# Side-chain swaps in a minibinder against Priestia ADP-ribose pyrophosphatase

Target, ADP-ribose pyrophosphatase from Priestia: MERYVEQMRKKIGASSLFVPSAMIIVVNEENKVLLLHRKDTETWGLPSGAMELGETFEEAAARQLKEETGLTAHKLQFMDILSGEDYYFKYPNGDEVYNIISVFLAIDPYGSLQCNFKEAKKLSFFSQDNLPPLEKRTSKVLLKVGATILE

Starting binder: MDLREEAERLYREMERLAAELRDERSPMYRLVRIAIRIAAHVLEGDDEERREVIEEMRRMKRLLRRRVRRQRR

Modelled complex:
């Protein structure tokens, strides 16, 4: 089945599109965060992707986590939903999006890490002391979630 | 104050405050530590990047201070 965003691009080209999406935070017991190096942006970021028609945000998060990383979570804890001008992005090909990002924390993740090499070059856990440069949306999300937890 | 200097001061204060938290072993507080380290990468960027996150850093520092005070009973 063709992905929703692909269908929409055929109809509207590069014009701005609202893209509901899910982003998933996985932190292991060693305080390392799971990141993937995405081919489309050539930056490190959280597992994430667009919601498909008919999915809940949680279903999109679970699917995206499994597809990109091979992992499943016992529970996906909703952290926040983020939108607005800060989540505008223009891809190198000219496609424009305004993301609506649901953010989940994976509780008790399990399975074997498997990088989806169709989408990413590498998948790895990083310690806080050795974080790579992050894609801006990932940085904004992680900062926002950190503040939300402290409230 | 210079944005780089303010961001650096905020980062150091947040690190100090986070080290005082008793709940540091919880998964949620691990994310707080990671967020603080992400803020440190802003020190390496330009003022546009700093401007985009500086308000969130200020907010995080205030919340950290409140949390440290509350755990003293």

All structures and binding effects here are computed estimates, not measurements.

## 1. L64Q

The predicted effect of L64Q on binding is strongly unfavorable. In the starting binder, which is the template until a mutant beats it, Leu64 of helix 3 rests against target Leu150. The mutant has no reliable pose, plausibly because a polar amide makes a poor partner for that leucine.

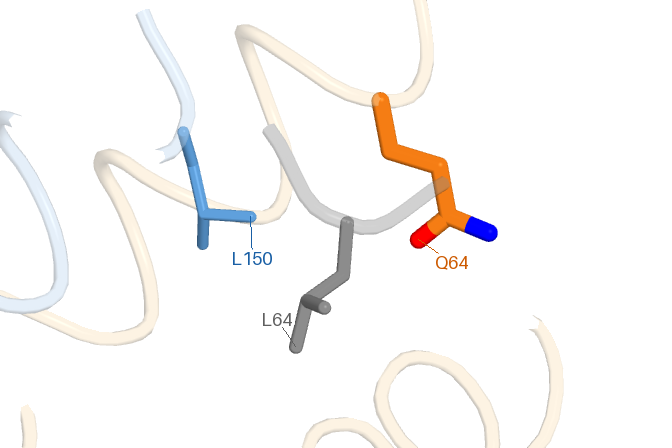
L64Q overlaid on the template's pose near target Leu150, with the old side chain gray, the new one orange and target residues blue. Dashes in these pictures mark polar contacts in a single prediction; the text follows the consensus of the predictions, so the two can differ.

## 2. P27N/R30K/I34L

Predicted affinity improves with P27N/R30K/I34L, which becomes the template. In binder helix 2, Leu34 keeps isoleucine's contact with target Val33 and also reaches Gln128 and Leu142. Asn27 grazes target Leu105 and Ile107, where proline had no steady partner. Lys30 still touches target Asn31 but gives up arginine's hydrogen bonds and its contact with Val27. Wider nonpolar packing may outweigh those losses, though no swap is tested alone.

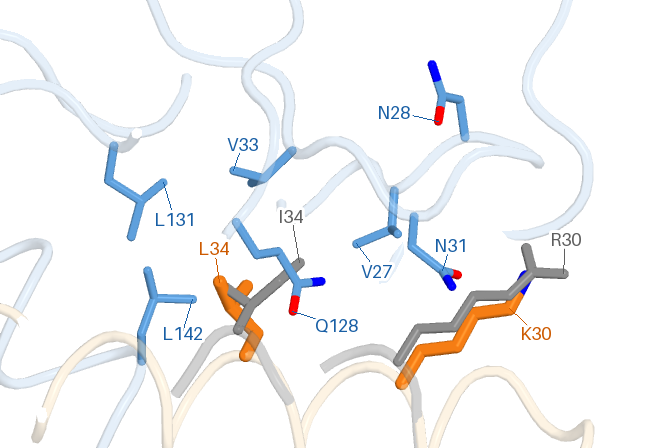
I34L and R30K with target Val27, Asn31, Val33, Gln128 and Leu142.

## 3. N27M/A35F/E52D

N27M/A35F/E52D pairs much less favorably with the target in the prediction. Met27 settles against target Leu105. In helix 2, Phe35 trades alanine's contact with target Leu143 for Leu142, Val145, Gly146 and Ile149, while neighboring binder residues lose packing. In helix 3, the shorter Asp52 loses glutamate's salt bridge to target Lys136 and its contact with Lys140. The bulky ring may push the surfaces out of register.

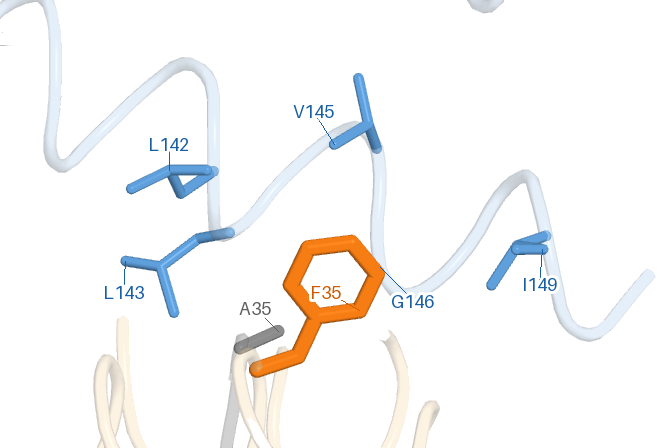
A35F with target Leu142, Leu143, Val145, Gly146 and Ile149.

## 4. L31S/R33N/R37Y

L31S/R33N/R37Y is predicted to fall far short of the template. No dependable pose emerges. Binder Leu31 normally lies against target Ile25, Leu105 and Ile149, a hydrophobic patch that small, polar serine probably cannot cover. The mutant also removes Arg37's salt bridge to target Asp129, whereas Arg33 only brushes target Gln128.

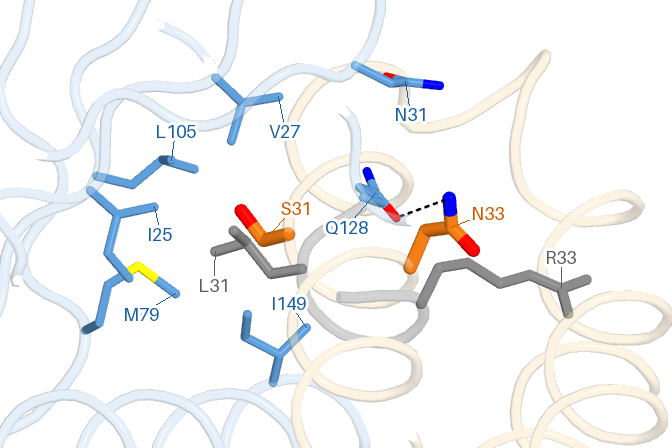
L31S and R33N with target Ile25, Leu105, Gln128 and Ile149.

## 5. M28W/A35Q/R59V

Modelled binding drops sharply after M28W/A35Q/R59V. The pose is uncertain, so only the old contacts offer clues. Tryptophan may crowd the space binder Met28 occupies by target Gln77, Met79 and Ile149, and Gln35 brings a larger, polar group toward target Leu143. Valine cannot reproduce Arg59's salt bridge to target Glu151, although it removes a positive charge near Lys144.

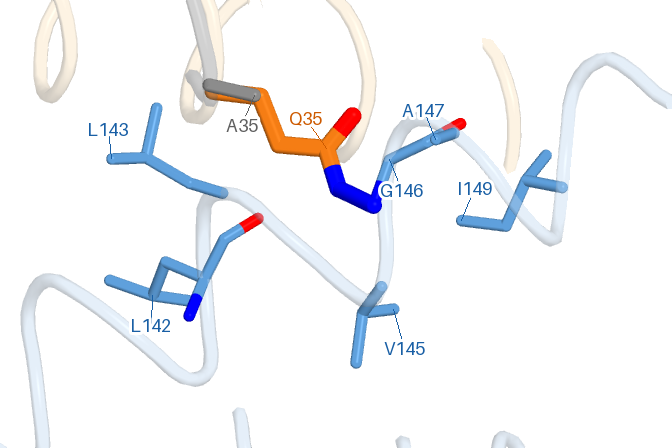
A35Q with target Leu142, Leu143, Val145 and Gly146.

## 6. R37K/M60Q/L64Y

Versus the template, R37K/M60Q/L64Y is expected to bind far worse. The model cannot place it with confidence. Lys37 preserves the charge that pairs with target Asp129, so suspicion falls on helix 3. There, polar glutamine replaces the methionine covering target Gly146 and Ala147, and bulky tyrosine replaces the leucine against target Leu150.

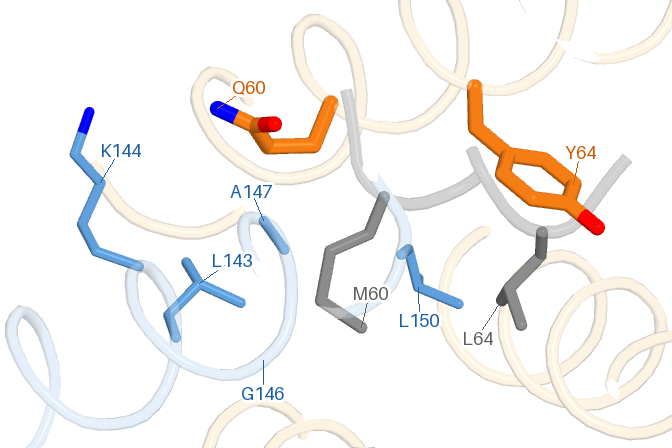
M60Q and L64Y with target Gly146, Ala147 and Leu150.

## 7. A35E/E56D/L63Y

The computed effect of A35E/E56D/L63Y is strongly unfavorable. No convincing pose remains. Glu35 would put a charge beside target Leu143, probably at a cost in lost hydration. Aspartate shortens binder Glu56, which lies along target Leu143, Lys144 and Ala147, and tyrosine enlarges Leu63, which meets target Ala147, Leu150 and Glu151.

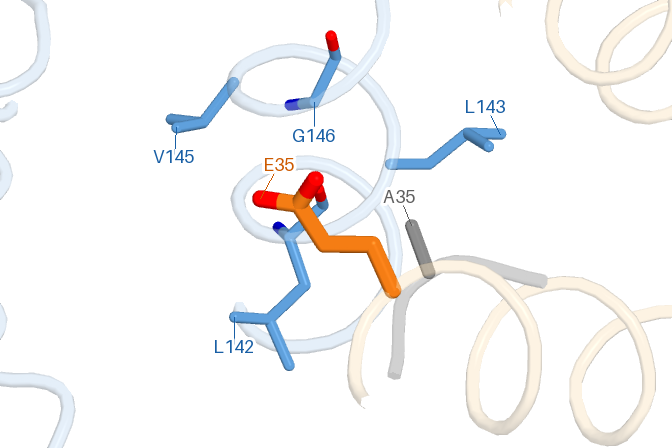
A35E with target Leu142, Leu143, Val145 and Gly146.

## 8. M60Q

Predicted affinity declines with M60Q. Gln60 retains methionine's contacts with target Gly146 and Ala147 and adds a hydrogen bond to the backbone of Leu143. That bond apparently does not repay burying an amide against a nonpolar stretch of helix. The decline is smaller than in mutant 6, suggesting that the other swaps there added to the damage.

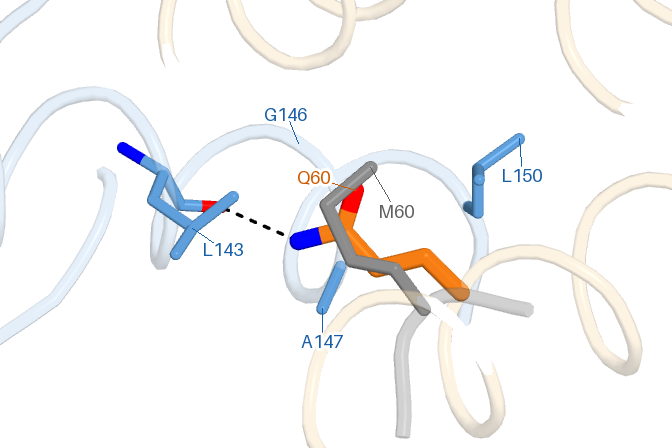
M60Q with target Leu143, Gly146, Ala147 and Leu150.

## 9. V32Q/E52N/M60R

For V32Q/E52N/M60R, the modelled interaction with the target is much poorer. Its pose is unresolved. Gln32 replaces a valine against target Ile149 and Leu150, Arg60 brings a charge to target Gly146 and Ala147, and neutral Asn52 cannot form a salt bridge with target Lys136. Each could contribute.

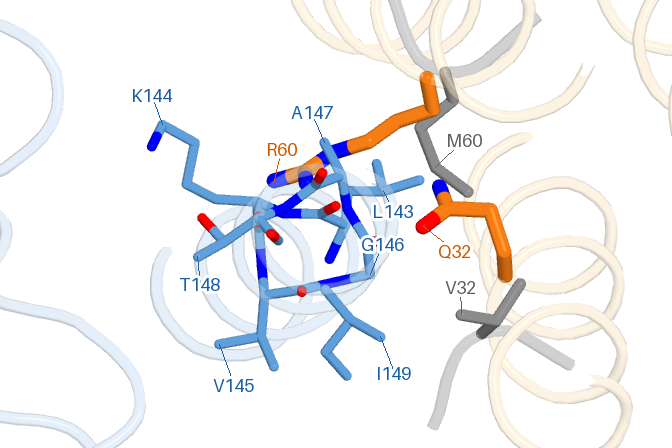
M60R and V32Q overlaid on the template's pose near target Gly146, Ala147 and Ile149.

## 10. L34F/A35P/A39S

L34F/A35P/A39S greatly underperforms the template in the prediction. Phe34 keeps target Val33 and Gln128 but exchanges Leu142 for Leu131. Pro35 retains target Leu143 and adds Gly146, while Ser39, like alanine, only skims Leu143. These contacts do little to explain the drop. Proline lacks a backbone amide hydrogen and may distort helix 2.

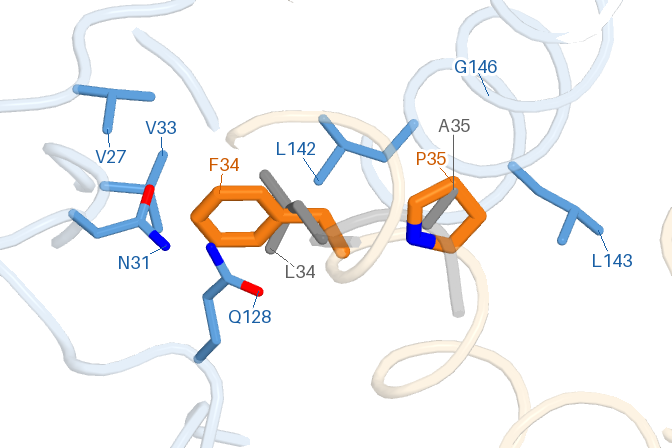
L34F and A35P with target Val33, Gln128, Leu142, Leu143 and Gly146.

## 11. M28W/K30L/A35R

Predicted binding is greatly reduced after M28W/K30L/A35R. The binder finds no trustworthy placement. Trp28 again adds bulk near target Ile149, and Leu30 replaces the lysine beside polar target Asn31. Long, charged Arg35 probably fits poorly where alanine meets target Leu143, consistent with the earlier enlargements there.

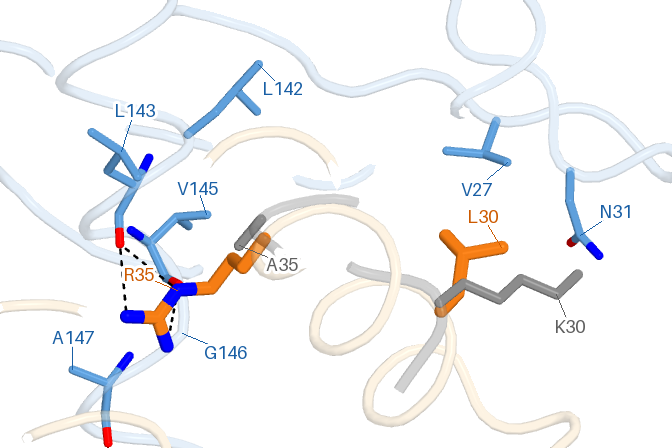
A35R and K30L with target Asn31, Leu142, Leu143 and Gly146.

## 12. L31M/M60E/R67K

Compared with the template, L31M/M60E/R67K is predicted to bind much more weakly. It has no well-defined pose. Met31 remains hydrophobic, as suits target Ile25, Leu105 and Ile149. Lys67, in helix 3, may not reproduce arginine's hydrogen bonds to the backbone of target Ile149 and Leu150. Glu60 is the likeliest culprit, since even neutral glutamine fares poorly over target Gly146 and Ala147.

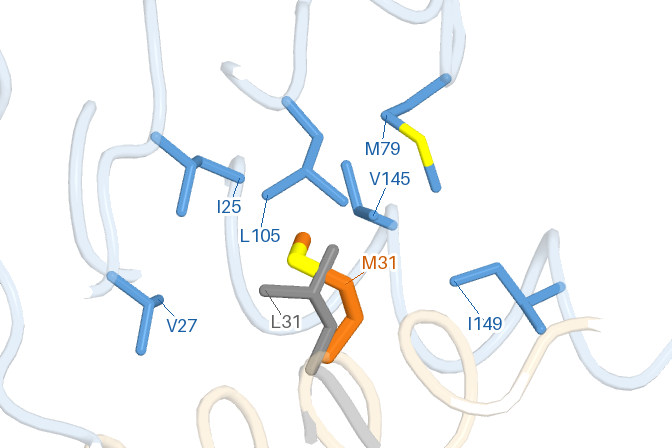
L31M with target Ile25, Leu105, Val145 and Ile149.

## 13. R67Y

The predicted effect of R67Y is strongly favorable, and this mutant becomes the template. Tyr67 gives up arginine's backbone hydrogen bonds to target Ile149 and Leu150 but stays against Leu150, which binder Met28 now also reaches. An aromatic ring plausibly shields this leucine better than a charged side chain does. The gain comes despite the loss of binder Glu52's salt bridge to target Lys136.

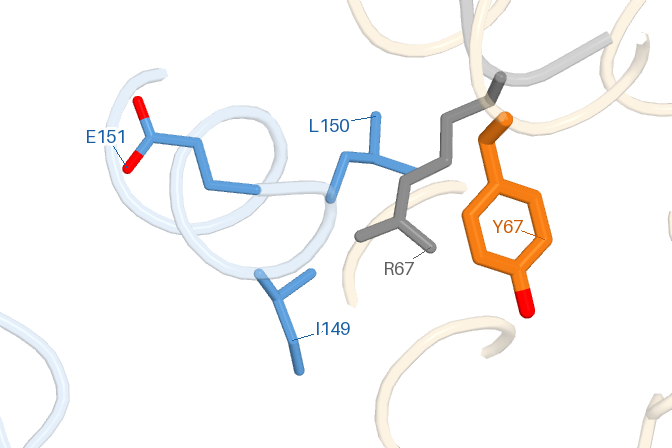
R67Y with target Ile149, Leu150 and Glu151.

## 14. R37G/M60L/L63V

Computed affinity rises with R37G/M60L/L63V, making it the template. Gly37 forfeits the salt bridge to target Asp129, but nearby binder Ile38 gains target Leu131 and Leu143, and binder His41 gains a hydrogen bond to the backbone of target Pro132. Leu60 keeps a nonpolar cover over target Gly146 and Ala147. Val63 releases target Ala147 while holding Leu150 and Glu151. Smaller side chains may let the helices seat more closely, but the individual contributions are unknown.

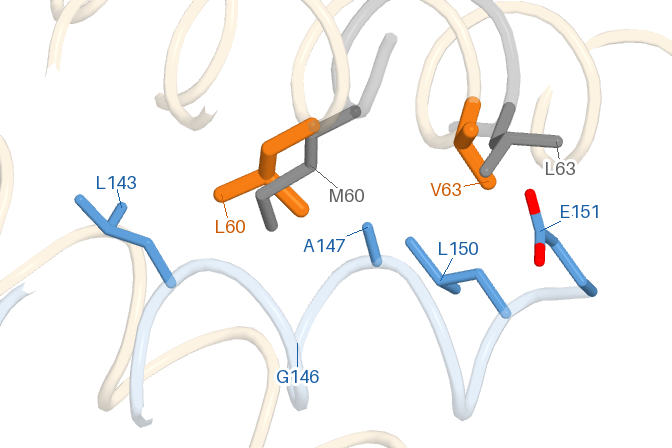
M60L and L63V with target Gly146, Ala147, Leu150 and Glu151.

## 15. M28F/E56M/L64A

M28F/E56M/L64A makes a far less favorable predicted partner for the target. Its placement is unreliable. Phe28 adds a rigid ring where methionine fits target Ile149 and Leu150, and Ala64 is probably too short to cover Leu150. Met56 removes a negative charge near target Asp86, but that charge also complements target Lys140 and Lys144.

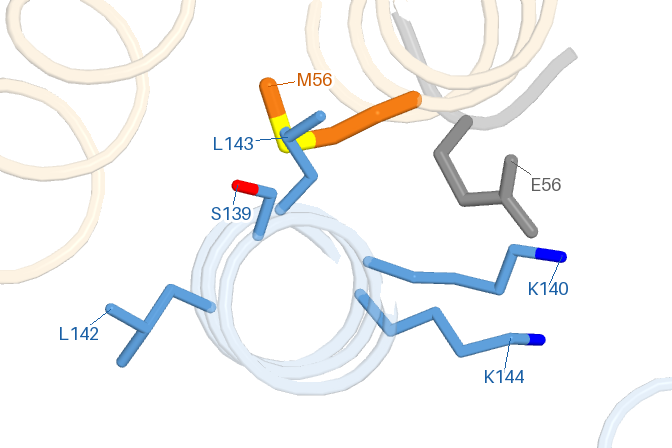
E56M overlaid on the template's pose near target Lys140, Leu143 and Lys144.

## 16. M28V/M57W/L64H

M28V/M57W/L64H trails the template by a wide predicted margin. Val28 keeps target Ile149 and Leu150, and His64 keeps Leu150, though with a more polar surface than leucine. In helix 3, Trp57 only grazes target Leu143, against which methionine sits firmly. Binder Glu52 and Val53 also lose contacts around target Lys136 and Lys140, suggesting that this helix shifts.

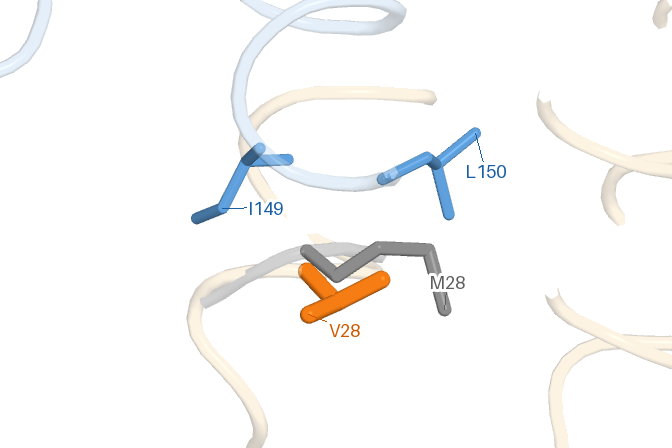
M28V with target Ile149 and Leu150.

## 17. N27M

Predicted binding is essentially unchanged after N27M, and the template stays. Asparagine and methionine both lie against target Leu105, so this position seems tolerant. Although the template differs, this suggests that A35F or E52D accounts for the drop in mutant 3.

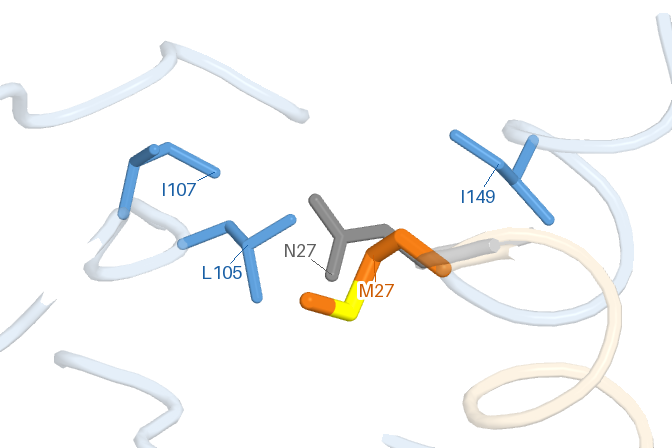
N27M with target Leu105, Ile107 and Ile149.

## What the predictions favor

The best design is mutant 14, which carries P27N/R30K/I34L/R37G/M60L/L63V/R67Y. It has a confidently modelled interface and is predicted to bind far better than the starting binder.

Final binder: MDLREEAERLYREMERLAAELRDERSNMYKLVRLAIGIAAHVLEGDDEERREVIEEMRRLKRVLRRYVRRQRR

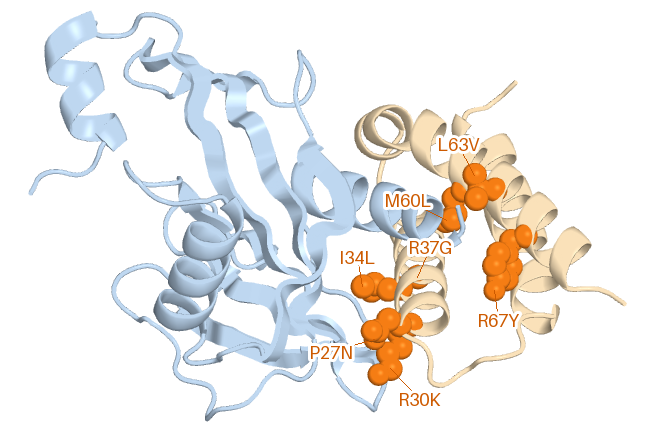
The final complex, with the target pale blue, the binder pale orange and side chains that differ from the start as orange spheres.

The predictions favor close nonpolar packing from binder helices 2 and 3. Binder Met28, Val32, Val63, Leu64 and Tyr67 surround target Leu150, while Leu60 covers target Gly146 and Ala147. Single swaps give the clearest evidence: leucine over glutamine at 64, tyrosine over arginine at 67, and methionine over glutamine at 60.

Along helix 2, the favored design places Leu31 against target Leu105, Val145 and Ile149, Leu34 against Val33 and Leu142, and Ile38 against Leu131, Leu142 and Leu143. Small Ala35 joins binder Val53 and Met57 at target Leu143. Binder Glu48 and Glu52 form salt bridges with target Lys136 and Lys140, whereas the bridge from position 37 appears dispensable.

The predictions argue against polar or charged side chains at binder positions 60 and 64. They also disfavor bulk or proline at 35, aromatic rings at 28, serine at 31 and loss of glutamate at 52 or 56, although those inferences rest only on combined swaps.